Engineer: The target is a DUF4258 domain-containing protein from Chloroflexota. Its site spans strands, neighbouring loops and a helical stretch, and the binder is a nanobody.

Target: MTRYTRHARSQMALRRISEAEVEEVLRRYHTHYKDRQDNDIYVGHPGGRRVKVVVAKHSEPPLIITAAD

Starting nanobody: QVQLVESGGGPVEAGGSLRLSCAASGRTDSIVTLAWFRQAPGKEREFLSVLYWELGSTSIADSVKGRFTMSRDPAKITVYLQMNGLKPEDTAVYYCAAANDYLFDGPYNEKDFGDWGQGTQVTVSS

Backbone model:
Amino acid sequence: MTRYTRHARSQMALRRISEAEVEEVLRRYHTHYKDRQDNDIYVGHPGGRRVKVVVAKHSEPPLIITAAD
Amino acid sequence: QVQLVESGGGPVEAGGSLRLSCAASGRTDSIVTLAWFRQAPGKEREFLSVLYWELGSTSIADSVKGRFTMSRDPAKITVYLQMNGLKPEDTAVYYCAAANDYLFDGPYNEKDFGDWGQGTQVTVSS
């Protein structure tokens, strides 16, 4: 089950990004790369809206650090 | 409205070690990212390391990887920079900085940080 940091919850609330949209990005992304902290970045368009999701490296189940639009 | 106070600097001989501390106070609940920078005489401020507060994950600049390590103490709202194998070129003022957001995809610029400490001098003699 996907987990969320406090910062992720705050950013998702601010930007009105749902857990369903985050999970859709993780299933159906068009872009994936690593940031400088070696965390995974996924970009997708759930519902036609661009959503970028940052996932903590080596997390299982996935731990979401933040989401942005 | 976050206050940052660095300590632990001073003179040290080449090959030696120091641990710098940065204690945060004030609106510490706004802190998301903490970083160490340094500024050597006549040079621009250089990024050294970054820490994501909530998880304690870090990234270290290539120039000091293997010698410097960043860590935290959540109980004290304090971050550390452990510096080993010090060289005269490490002589600089070391700064702690804080930001209220997760910083995507460096480079980590001083402009990304809204709160700064006063700095602590590290002087490495040969």

Analyst: All structures and binding effects here are computed, not measured. Numbering runs sequentially along each chain, without an antibody scheme.

Engineer: The first round is D101→W/D105→S in CDR3, where the aspartates hydrogen-bond to target H7 and Y33 respectively. Would this likely compromise the binder's hold?

Analyst: Yes, likely severely. No reliable pose emerges. Losing those bonds may be responsible, but the substitutions cannot be separated.

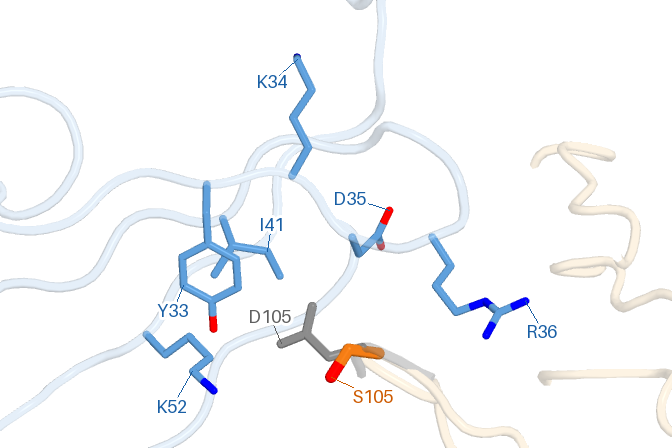
D105→S near target Y33 and K52, with the old side chain gray, the new one orange and target residues blue. In every panel, a dashed line is a polar contact in that particular model; some don't hold up in repeat predictions, and the text doesn't count them.

Engineer: D105→Y alone replaces that partner of target Y33. Is the predicted effect on affinity positive, negative, or null?

Analyst: Strongly negative, with the binder's placement uncertain. A small acid may suit the surroundings of target K52 better than a ring.

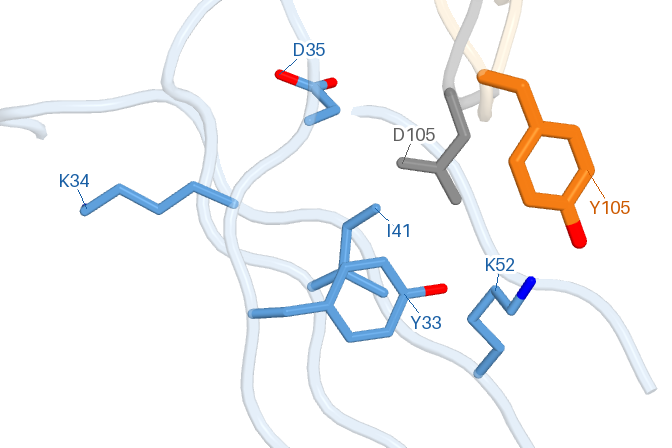
D105→Y near target Y33 and K52.

Engineer: In CDR2, Y52 hydrogen-bonds to target T5 and touches I65, while L55 rests against target L63 and I65. Does Y52→L/L55→F weaken the modelled interaction?

Analyst: Yes, greatly. Without a dependable pose, this round cannot assign blame.

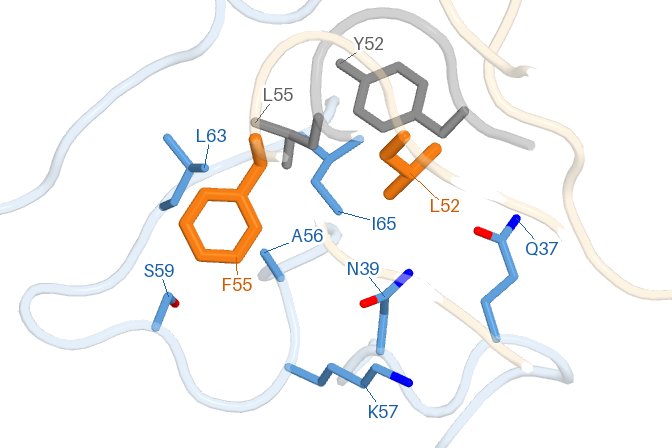
Y52→L/L55→F near target L63 and I65.

Engineer: Binder V32 touches target H7; binder E54 lies against T5 and R6 and hydrogen-bonds to the R6 and H7 backbone. Would V32→N/E54→Y likely loosen the hold?

Analyst: Yes, probably by a lot, and the pose is unresolved. Tyrosine may poorly replace an acid that accepts backbone hydrogen bonds, though V32→N could contribute.

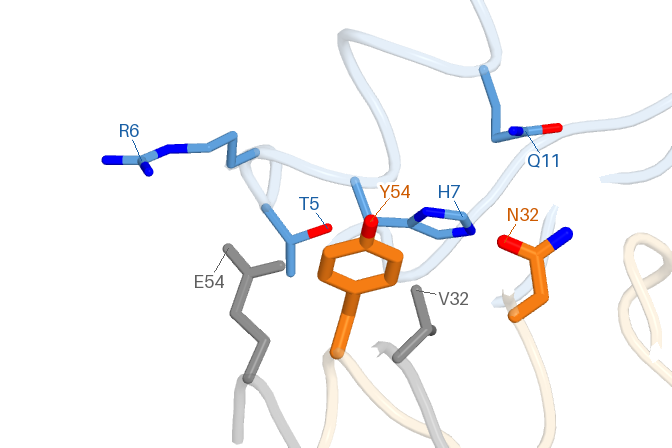
V32→N/E54→Y near target T5, R6 and H7.

Engineer: F104→V/D105→S replaces a ring lying against target K52, V54 and T66, plus the partner of Y33. Is the expected effect positive, negative, or null?

Analyst: Negative. No trustworthy pose results, but both shorter side chains may fall short of their partners.

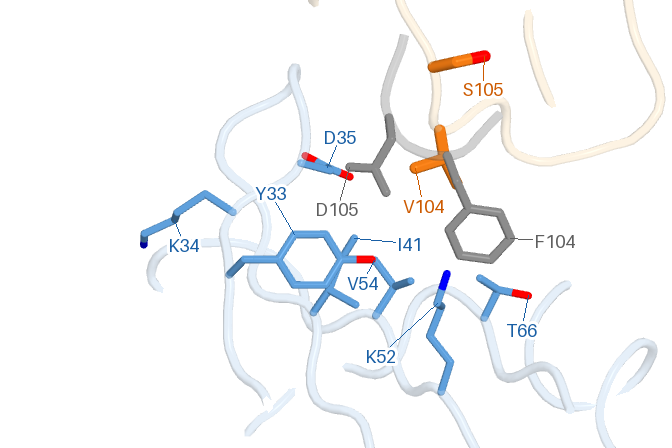
F104→V/D105→S near target Y33, K52 and V54.

Engineer: D29→Y/D105→S changes a CDR1 residue grazing target R6, and again Y33's partner. Does it weaken predicted binding?

Analyst: Yes, sharply, leaving the placement unclear. D105→S is a recurring suspect, though never tested alone.

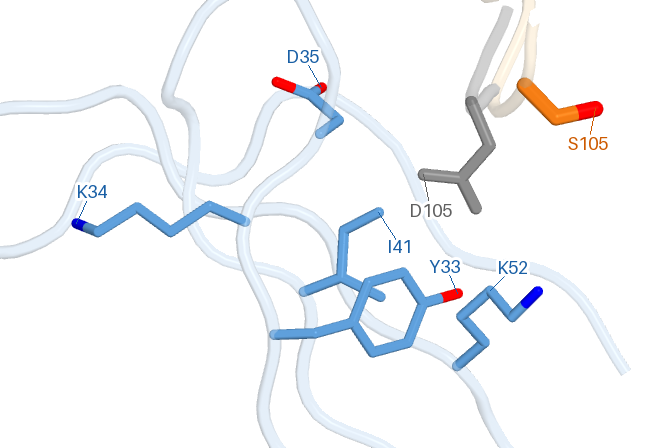
D105→S near target Y33 and K52.

Engineer: Binder D101 bonds to target H7, and binder L103 just brushes Q37. Would D101→P/L103→D likely compromise the hold?

Analyst: Yes, likely so. The new contacts are uncertain; proline cannot reproduce that side-chain bond and might distort CDR3, but the added acid may matter too.

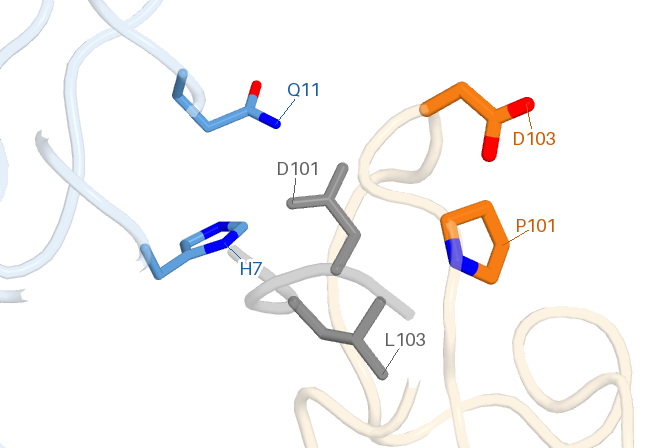
D101→P/L103→D overlaid on the earlier pose, near target H7 and Q11.

Engineer: Y52→R replaces the tyrosine contacting target T5 and I65. Is the computed effect on affinity positive, negative, or null?

Analyst: Heavily negative, with no settled pose. A charge may sit badly beside hydrophobic I65. The starting design remains the incumbent.

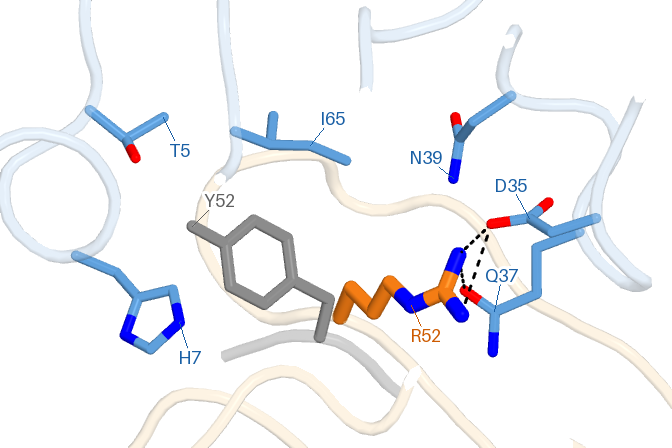
Y52→R near target T5 and I65.

Engineer: Y52→L/N109→S changes that same tyrosine and a CDR3 residue without lasting target contact. Does the interaction weaken?

Analyst: No, it is predicted to tighten greatly, making this the incumbent. L52 loses the T5 bond but keeps I65, while S109 makes no persistent contact. Binder F47 now meets target R36, and binder T58's backbone bonds to target K57. Compact leucine may let CDR2 settle better, though neither substitution is isolated. This also casts suspicion on the earlier L55→F.

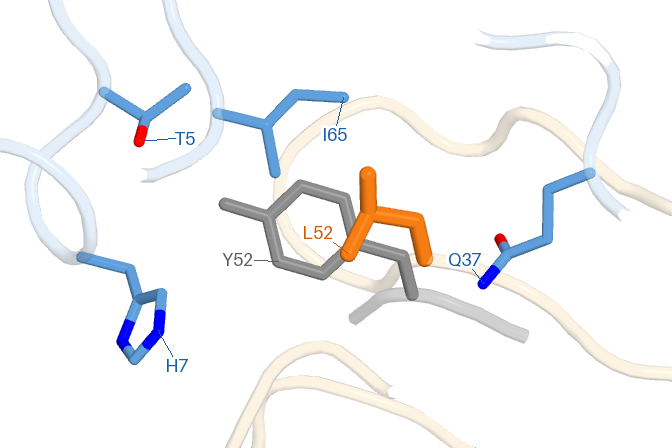
Y52→L near target T5 and I65.

Engineer: Binder Y102 hydrogen-bonds to target D35 and N39 and nestles against Q37, V54, I65 and T66. Binder Y108 touches target R36 and bonds to Q37. Would Y102→L/Y108→F likely compromise the incumbent's hold?

Analyst: Yes, likely badly. No credible pose remains, perhaps because both hydrogen-bonding hydroxyls disappear.

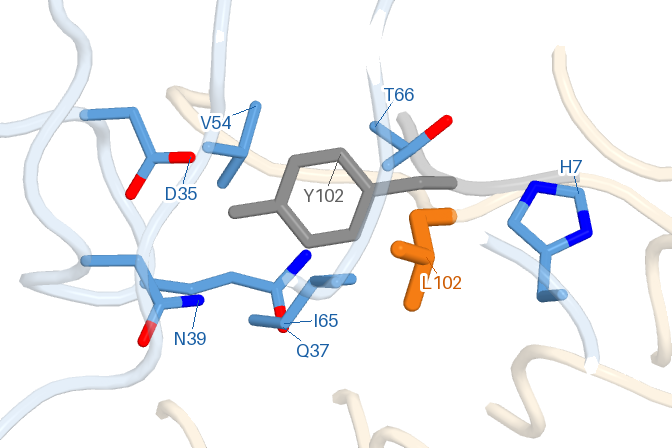
Y102→L overlaid on the earlier pose, near target D35 and N39.

Engineer: Y102→R/F104→M replaces that same Y102 and the ring against target K52, V54 and T66. Is the predicted effect positive, negative, or null?

Analyst: Strongly negative, with no reliable geometry. Arginine might complement target D35 yet fit the partly hydrophobic surroundings poorly; methionine's share is unknown.

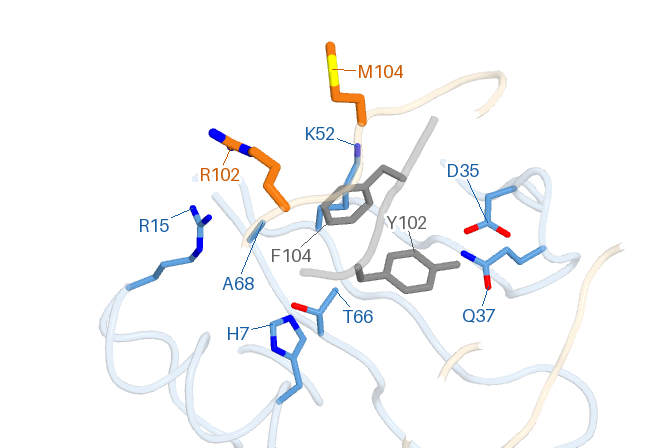
Y102→R/F104→M overlaid on the earlier pose, near target D35, K52 and T66.

Engineer: Y102→F/Y108→K alters the tyrosines bonding to target D35, N39 and Q37. Does modelled binding weaken?

Analyst: Yes, drastically, and the pose is indeterminate. A ring alone may be insufficient at 102, or lysine may be repelled by target R36.

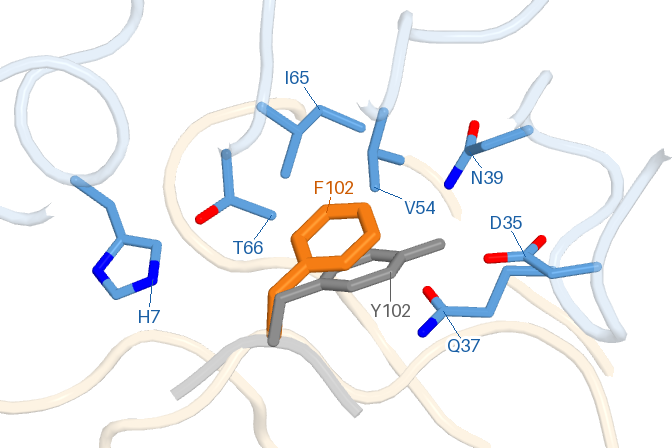
Y102→F overlaid on the earlier pose, near target D35 and N39.

Engineer: In CDR2, S57 skims target K57, while S59 bonds to the target's R36 backbone and touches Q37. Would S57→Y/S59→I likely loosen the hold?

Analyst: Yes, probably a great deal. The contacts are unresolved, but isoleucine lacks serine's hydroxyl, and either larger residue could crowd the interface.

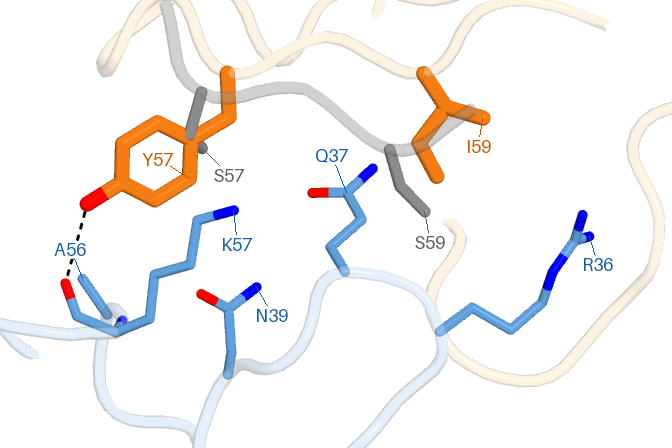
S57→Y/S59→I near target R36, Q37 and K57.

Engineer: F104→L/P107→S changes the ring against target K52, V54 and T66, and a CDR3 proline grazing R36. Is the effect on affinity positive, negative, or null?

Analyst: Positive in the prediction, so both carry forward. L104 rests against target I41 and K52, S107's backbone bonds to R36, and binder D105 gains a salt bridge with K52. A smaller hydrophobe and a freer backbone may together let the loop adjust.

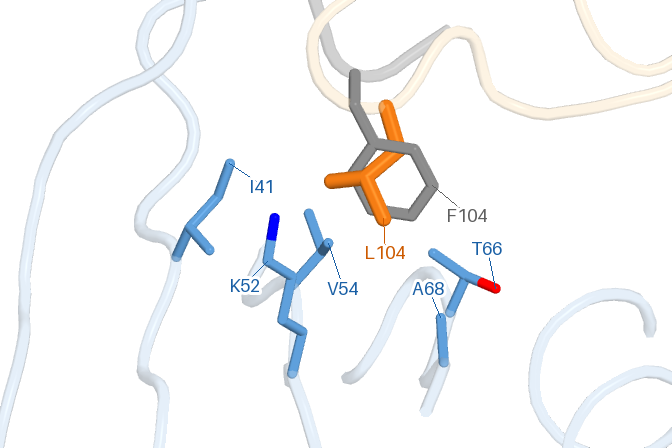
F104→L near target I41, K52 and V54.

Engineer: A99→Y replaces a CDR3 alanine with no consistent target contact. Does it weaken the interaction?

Analyst: No, the computed interaction tightens, and Y99 joins the incumbent. It has no stable target partner either, so contacts do not explain the gain.

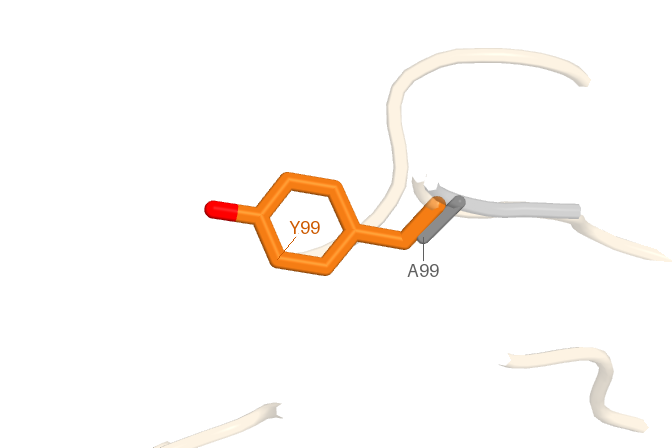
A99→Y, with no target residue close enough to draw.

Engineer: Binder S57 lightly touches target K57, and binder D101 bonds to H7. Would S57→E/D101→Y likely compromise the hold?

Analyst: Yes, likely severely, despite new contacts. E57 bonds to target N39 and, through its backbone, Q37, and touches K57. Y101 meets target Q11 and bonds to R15; binder Y102 and L104 also gain contacts. However, binder E54 loses its R6 packing and H7 backbone bond, and binder T58 its K57 bond. Those losses may outweigh the additions.

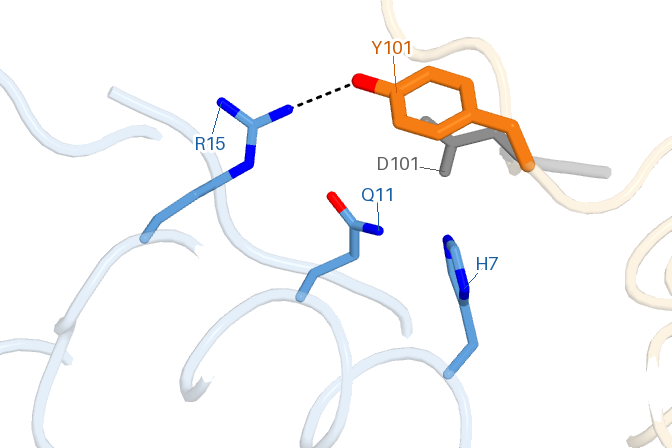
D101→Y near target H7, Q11 and R15.

Engineer: In the incumbent, L104 touches target K52, while D105 bonds to Y33 and pairs with K52's charge. Is the expected effect of L104→V/D105→F positive, negative, or null?

Analyst: Strongly negative. V104 only grazes target I41, K52 and V54, while F105 leans on K52 without either polar interaction. Shorter reach and lost charge pairing are both plausible causes.

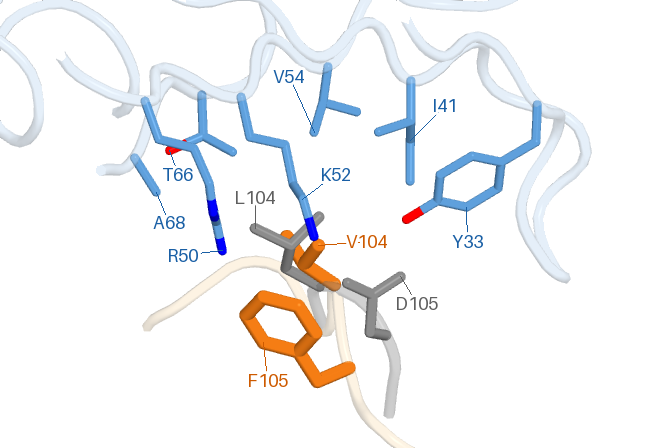
L104→V/D105→F near target Y33, I41 and K52.

Engineer: Which design is best overall?

Analyst: The one carrying Y52→L/A99→Y/F104→L/P107→S/N109→S, predicted to bind far better than the start, with a confidently modelled interface.

Final nanobody: QVQLVESGGGPVEAGGSLRLSCAASGRTDSIVTLAWFRQAPGKEREFLSVLLWELGSTSIADSVKGRFTMSRDPAKITVYLQMNGLKPEDTAVYYCAAYNDYLLDGSYSEKDFGDWGQGTQVTVSS

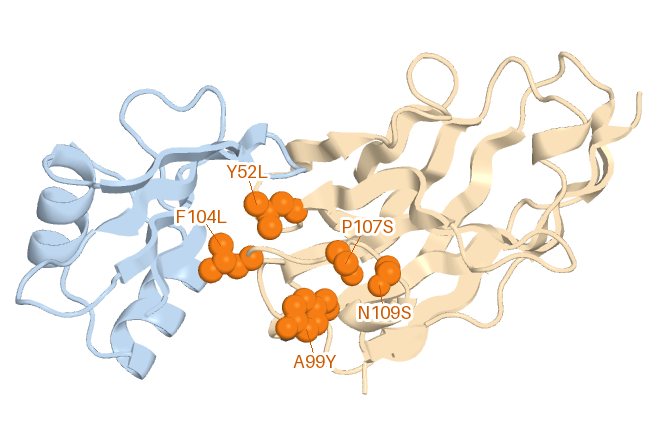
The final complex, with the target pale blue, the binder pale orange and substituted side chains as orange spheres.

Engineer: What does this target want from a binder?

Analyst: In CDR3, the predictions favor tyrosine at 102, bonding to target D35 and N39 while covering hydrophobic surface, and at 108 beside target R36 and Q37. They favor aspartates at 101 for target H7 and at 105 for Y33 and K52, leucine at 104 together with serine at 107, and, for unclear reasons, tyrosine at 99.

In CDR2, they favor leucines at 52 and 55 over target I65, glutamate at 54 against the target's R6 and H7 backbone, and serine at 59 by R36. They disfavor arginine at 52, aromatics at 105, and generally trading hydrogen-bonding side chains for bulk, although most of this evidence comes from paired substitutions.